Engineer: The target is ferrous iron transport protein A from Celerinatantimonas.

Target sequence: MTNQATQTGAPQTIKQMQLGNQAVIIKINGTFQQIQRIQMLGLRKGGHIKVVHGPGRRGAVVQSGGARIALGKEIIEQIEVTPINVQEDQTR

Starting binder: MITFDTEDDFYDFIVERLYKEDIPGFLYNLESVYSLIKESKKSRIYLYIDKNGNVFYLELKNQ

Modelled complex:
Amino acid sequence: MTNQATQTGAPQTIKQMQLGNQAVIIKINGTFQQIQRIQMLGLRKGGHIKVVHGPGRRGAVVQSGGARIALGKEIIEQIEVTPINVQEDQTR
Amino acid sequence: MITFDTEDDFYDFIVERLYKEDIPGFLYNLESVYSLIKESKKSRIYLYIDKNGNVFYLELKNQ
């Protein structure tokens, strides 16, 4: 049953996620060009992501749709998310 | 060739290399970083070439 962070509601960044966690992007910070590049990779407000590596001191890898995206440590501090926790951890 | 038993170790290798090359602001779709060159029932082998031209053959065992 239950929730796993759905009730926190508090915004956080990708850096604060844990391996295997899922979230929805709520805001992307940075310069205009940096934001454009992030969005061109498919990371946008309302998008779903799952952490598949890290986060760590060098960065993380997230899955967004069919893509795996490597994010450096500065980038994982710039993407604000809200956790998504339903009762399922089935990843393939 | 370098063989990885898990995706986490595979991604750790890649992220470490990307961090050294582009330092903390790197941002890449991994399909643009390495290329799948062979796939079998046991593993996938990728080609990764860093900014200095060093060639890596990376084998990720199927999970």

Analyst: All structures and outcomes here are computed, not measured, so real binding may differ.

Engineer: Is the Y11L, L18T, Y19Q variant predicted to be the better binder?

Analyst: No, predicted far worse. In the binder's first helix, Y11 normally rests against target V52, H53 and V61 and hydrogen-bonds to R68, a bond leucine cannot make. Binder Y19 leans on target R58, while L18 only grazes the target. The variant has no reliable placement, so the cause is uncertain.

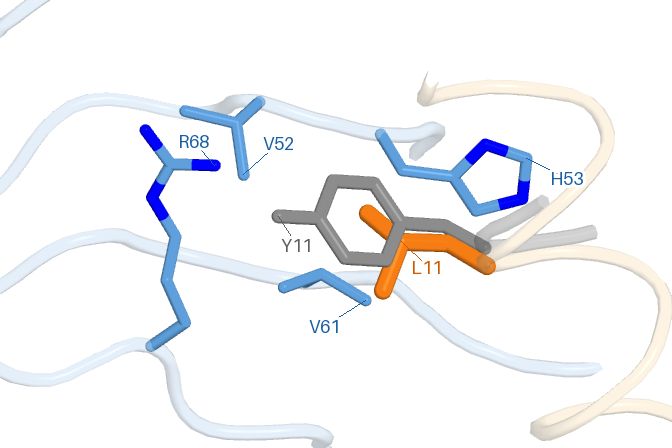
Y11L overlaid on the parent's pose near target V52, H53, V61 and R68, with the old side chain gray, the new orange and the target blue. These views use one predicted model apiece and draw its polar contacts as dashes; only those that persist from model to model count as bonds in the text.

Engineer: Is L27K with E31G a predicted gain in affinity?

Analyst: No, predicted affinity falls sharply, and no dependable pose emerges. Binder L27, on the second strand, nestles against target R37, I38 and L41. Lysine plausibly brings an unwelcome charge to this greasy patch beside an arginine, although glycine could also loosen the loop at binder position 31.

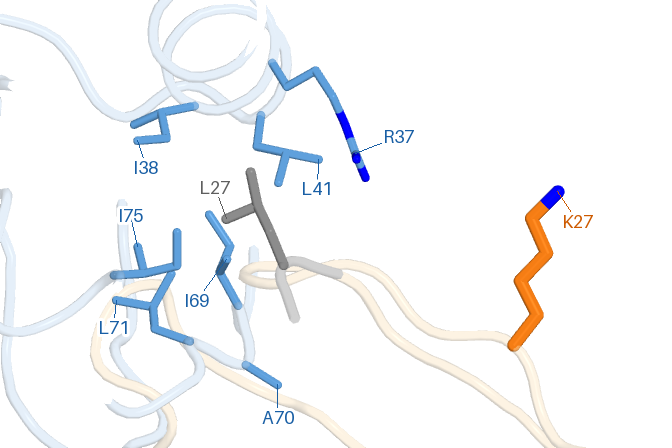
L27K overlaid on the parent's pose near target R37, I38 and L41.

Engineer: Are F26M and N29R likely to make the binder stickier?

Analyst: No, likely much less sticky. Binder loop residue F26 lies across target A70, L71 and G72. Methionine keeps the backbone hydrogen bond to G72 but loses that packing, suggesting the flat ring matters. New contacts from binder R29 to target A67, and binder E31 to A67 and R68, apparently cannot compensate.

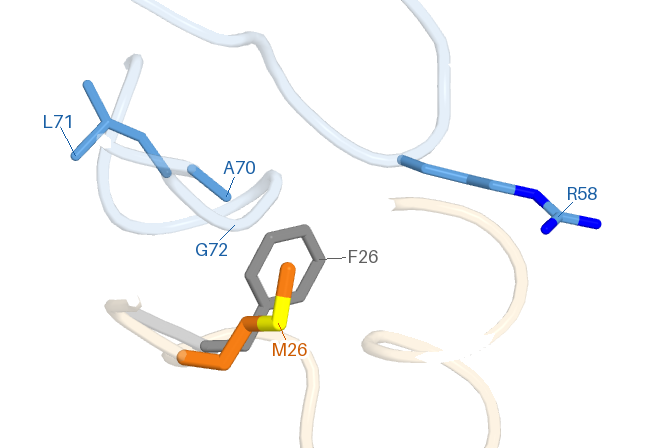
F26M beside target A70, L71 and G72.

Engineer: Is the Y11M, L30I variant expected to hold the target more tightly?

Analyst: Seemingly not; its predicted grip loosens greatly. Binder I30 preserves leucine's contacts, but M11 only rests against target R68, giving up tyrosine's hydrogen bond and other packing. Binder D8 also loses its bonds to target H53, though D12 gains one. Tyrosine's removal is the likelier cause.

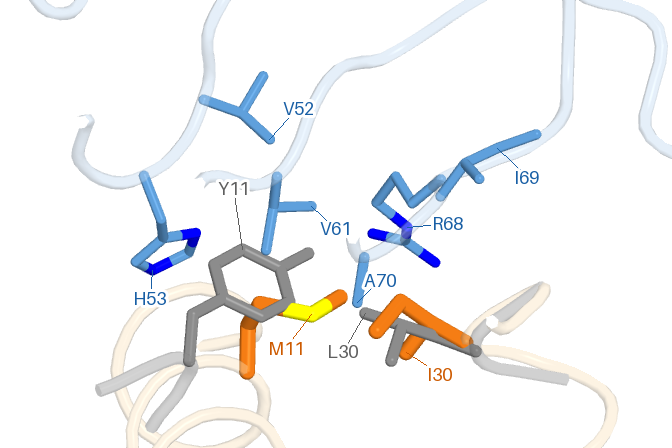
L30I and Y11M near target H53, V61, R68 and A70.

Engineer: Is the T6N, E16T, L27I variant predicted to bind more poorly than the parent sequence?

Analyst: No, it is predicted to bind better, and becomes the parent sequence. Binder I27 keeps target R37 and I38, trades L41 for I75, and adds a backbone hydrogen bond to R37. Its branched hydrophobic shape may suit that patch, though the three mutations cannot be separated. Binder T16 touches target R58 as glutamate did, and position 6 makes no lasting contact.

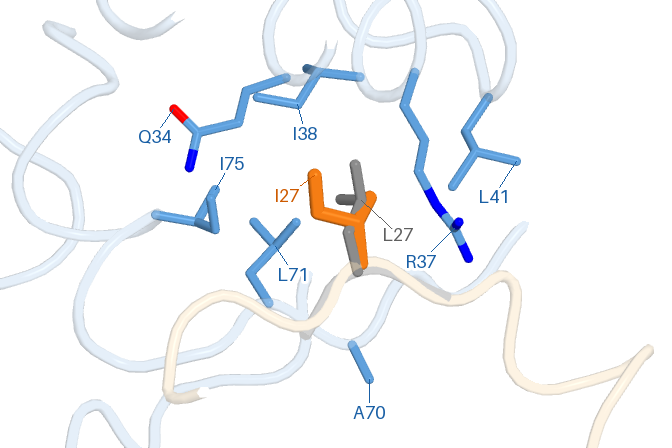
L27I among target R37, I38, L41 and I75.

Engineer: How do N29P and I37V affect the computed favourability of binding?

Analyst: It goes up, and both are carried forward. Binder position 29 switches from target I69 to L41, and proline may also stiffen the strand. Binder V37, like the isoleucine before it, stays off the interface. Binder V15 gains target G59 while L30 loses V61 and A70, so the improvement has no single clear source.

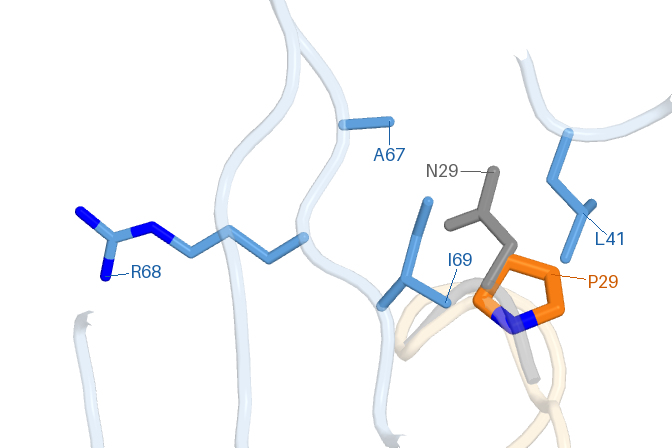
N29P near target L41 and I69.

Engineer: Is the I2K, T16D variant predicted to be the better binder?

Analyst: No, predicted worse. Binder D16, in the first helix, keeps its packing against target R58 and adds a salt bridge, while position 2 has no stable target contact. The contacts don't explain the decline; lysine might disturb the binder's first strand.

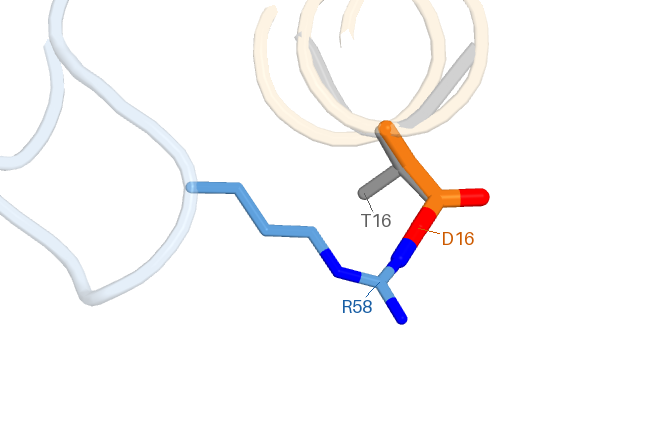
T16D beside target R58.

Engineer: Is T16D with I49R a predicted gain in affinity?

Analyst: No, predicted affinity drops steeply, despite the same salt bridge to target R58. Binder position 49, on the fourth strand, is off the interface, so replacing hydrophobic isoleucine with charged arginine may harm the fold instead.

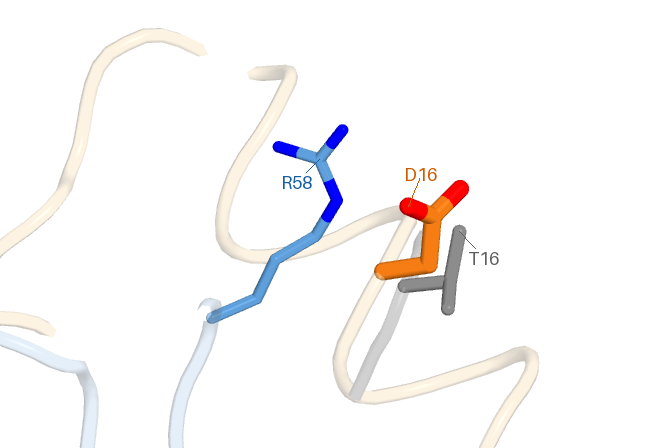
T16D next to target R58.

Engineer: Are E7W and F26I likely to make the binder stickier?

Analyst: No, likely far less sticky, with no trustworthy pose. Tryptophan cannot reproduce binder E7's salt bridge to target R68, and isoleucine lacks the ring that F26 lays over target A70, L71 and G72. Either loss could be responsible.

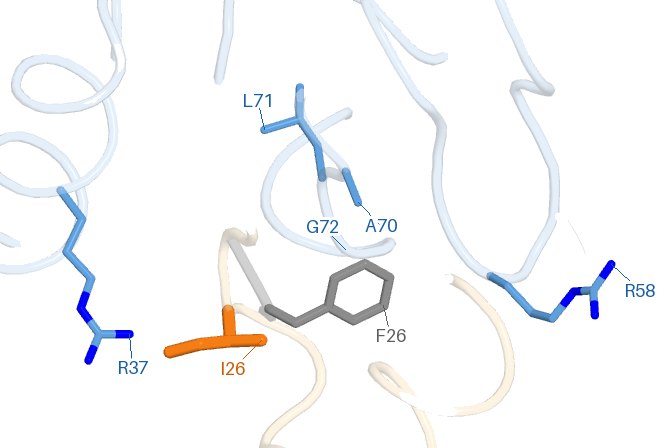
F26I near target A70, L71 and G72.

Engineer: Is the I2K, T16D, V55E variant expected to hold on more tightly?

Analyst: Seemingly not; its predicted grip loosens. Binder D16 again pairs with target R58, and binder L30 regains target V61. K2 and E55 put charges on binder strands outside the interface, possibly at a cost to the fold, but the contacts offer no explanation.

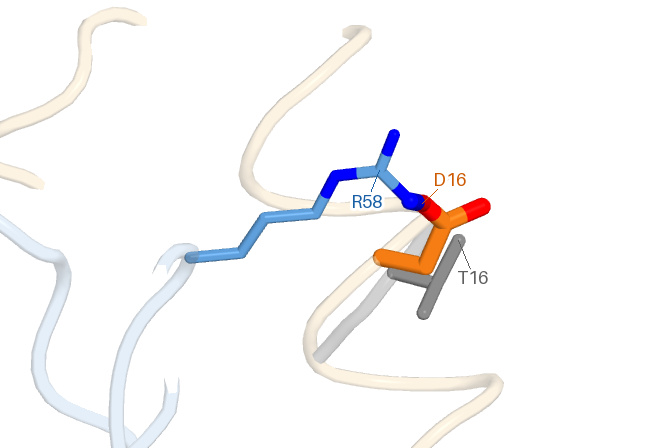
T16D with target R58.

Engineer: Is the D12K, L18Q, F26L variant predicted to be poorer than the parent sequence?

Analyst: Yes, a far poorer binder in the prediction, with no settled placement. Binder position 26 again loses its ring, the charge reverses where D12 meets target H53, and L18, which only brushes target A70, turns polar. Any of these could contribute.

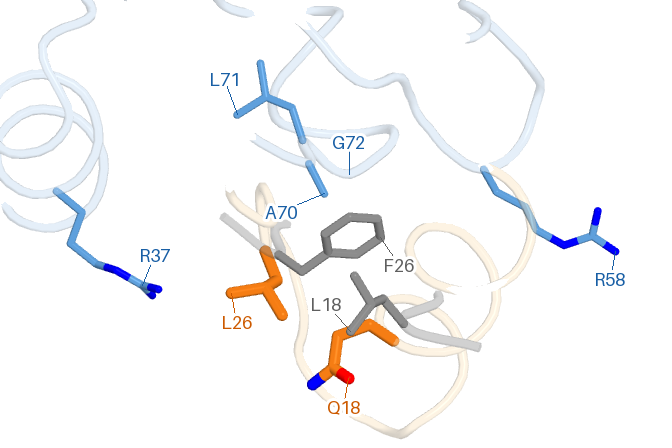
F26L and L18Q overlaid on the parent's pose near target A70, L71 and G72.

Engineer: How do D12Q, V15Y and G25L affect the computed favourability of binding?

Analyst: It goes down sharply, and the pose becomes uncertain. Binder V15 fits against target H53, R58 and G59, where tyrosine may be too bulky. Leucine could also strain the binder's loop at G25, and glutamine removes D12's charge beside target H53.

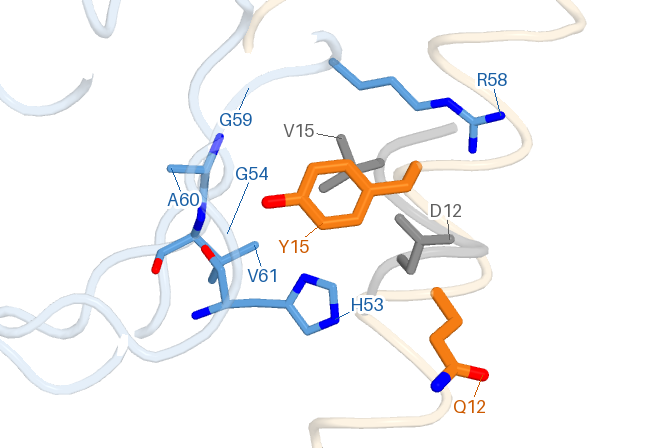
V15Y and D12Q near target H53, R58 and G59.

Engineer: Is the Y11V, L30E variant predicted to be the better binder?

Analyst: No, predicted far worse, without a credible pose. Valine has neither binder Y11's reach toward target H53 and V61 nor its hydroxyl for R68. Binder L30 rests against R68; glutamate might pair with that arginine, but nothing suggests a rescue.

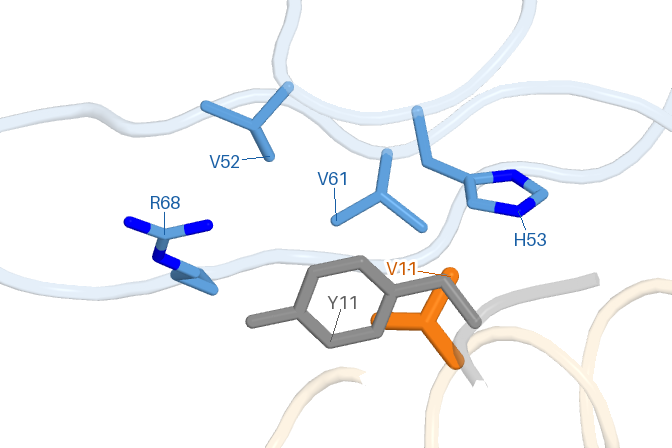
Y11V near target H53, V61 and R68.

Engineer: Do D8W, Y11F and Y19Q give a predicted gain in affinity?

Analyst: No, predicted affinity is greatly reduced and the placement unreliable. Phenylalanine keeps the ring but lacks the hydroxyl for target R68. However, the binder also loses the D8 side chain that bonds to target H53 and the Y19 ring against R58 and K73, so the hydroxyl's own worth stays unknown.

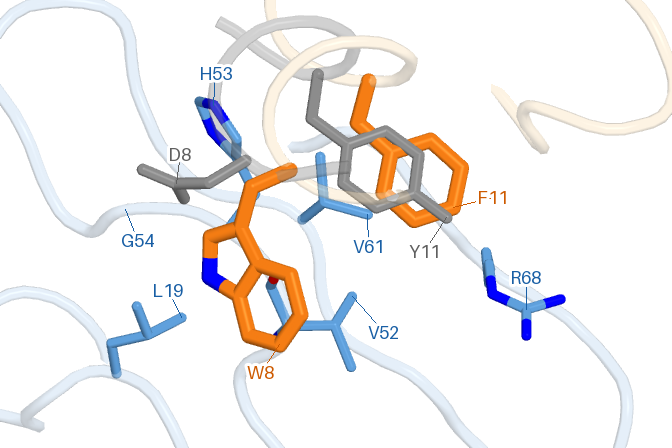
Y11F and D8W near target H53, V61 and R68.

Engineer: Are T16D and I23G likely to make the binder stickier?

Analyst: Yes, likely stickier, and this becomes the parent sequence. Binder D16 forms its salt bridge with target R58, while Y19 lets go of target K73. Binder position 23 makes no steady contact, but glycine may relax the loop leading to P24 and F26. The same bridge appears in losing variants, so the accompanying mutations seem to matter.

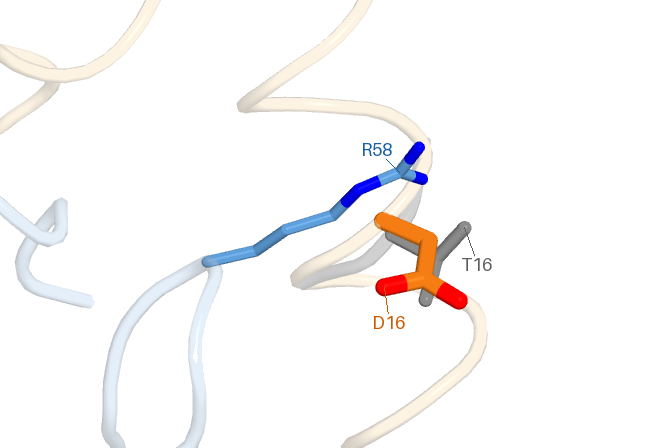
T16D alongside target R58.

Engineer: Is the R44K, L47A variant expected to hold on more tightly?

Analyst: Seemingly not; its predicted grip stays similar, so the parent sequence stands. Both positions lie on the binder's fourth strand, off the interface. Binder L30 regains target V61 without evident benefit.

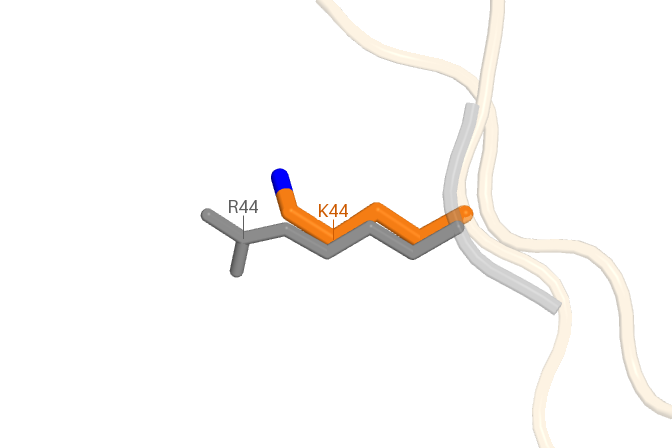
R44K, with no target residue close enough to be drawn.

Engineer: Which design is best overall?

Analyst: The one carrying T6N, E16D, I23G, L27I, N29P and I37V. It is predicted to bind far better than the start, with a confidently modelled interface.

Final binder: MITFDNEDDFYDFIVDRLYKEDGPGFIYPLESVYSLVKESKKSRIYLYIDKNGNVFYLELKNQ

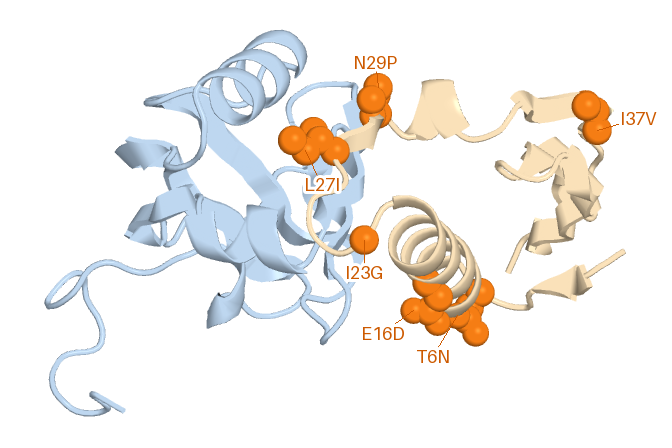
The final complex, with the target pale blue, the binder pale orange and side chains that differ from the start as orange spheres.

Engineer: What does this target want from a binder?

Analyst: The predictions favor a helix and a neighbouring loop and strand working together. On the binder's helix, they favor tyrosine at 11 against target H53, V61 and R68, compact valine at 15, and Y19 against R58. Acidic E7, D8, D12 and D16 suit the target's R68, H53 and R58.

Along the loop and strand, binder P24, F26, Y28 and L30 make backbone hydrogen bonds to the target stretch from R68 to E74. The favored side chains are an aromatic ring at 26, isoleucine at 27 against target R37, I38 and I75, and proline at 29 against L41, with glycine at 23 before them.

The predictions argue against replacing binder Y11 or F26, putting lysine at 27, enlarging 15, or charging the hydrophobic strand positions 2 and 49. Each of these comes with other mutations, so the individual lessons remain inferences.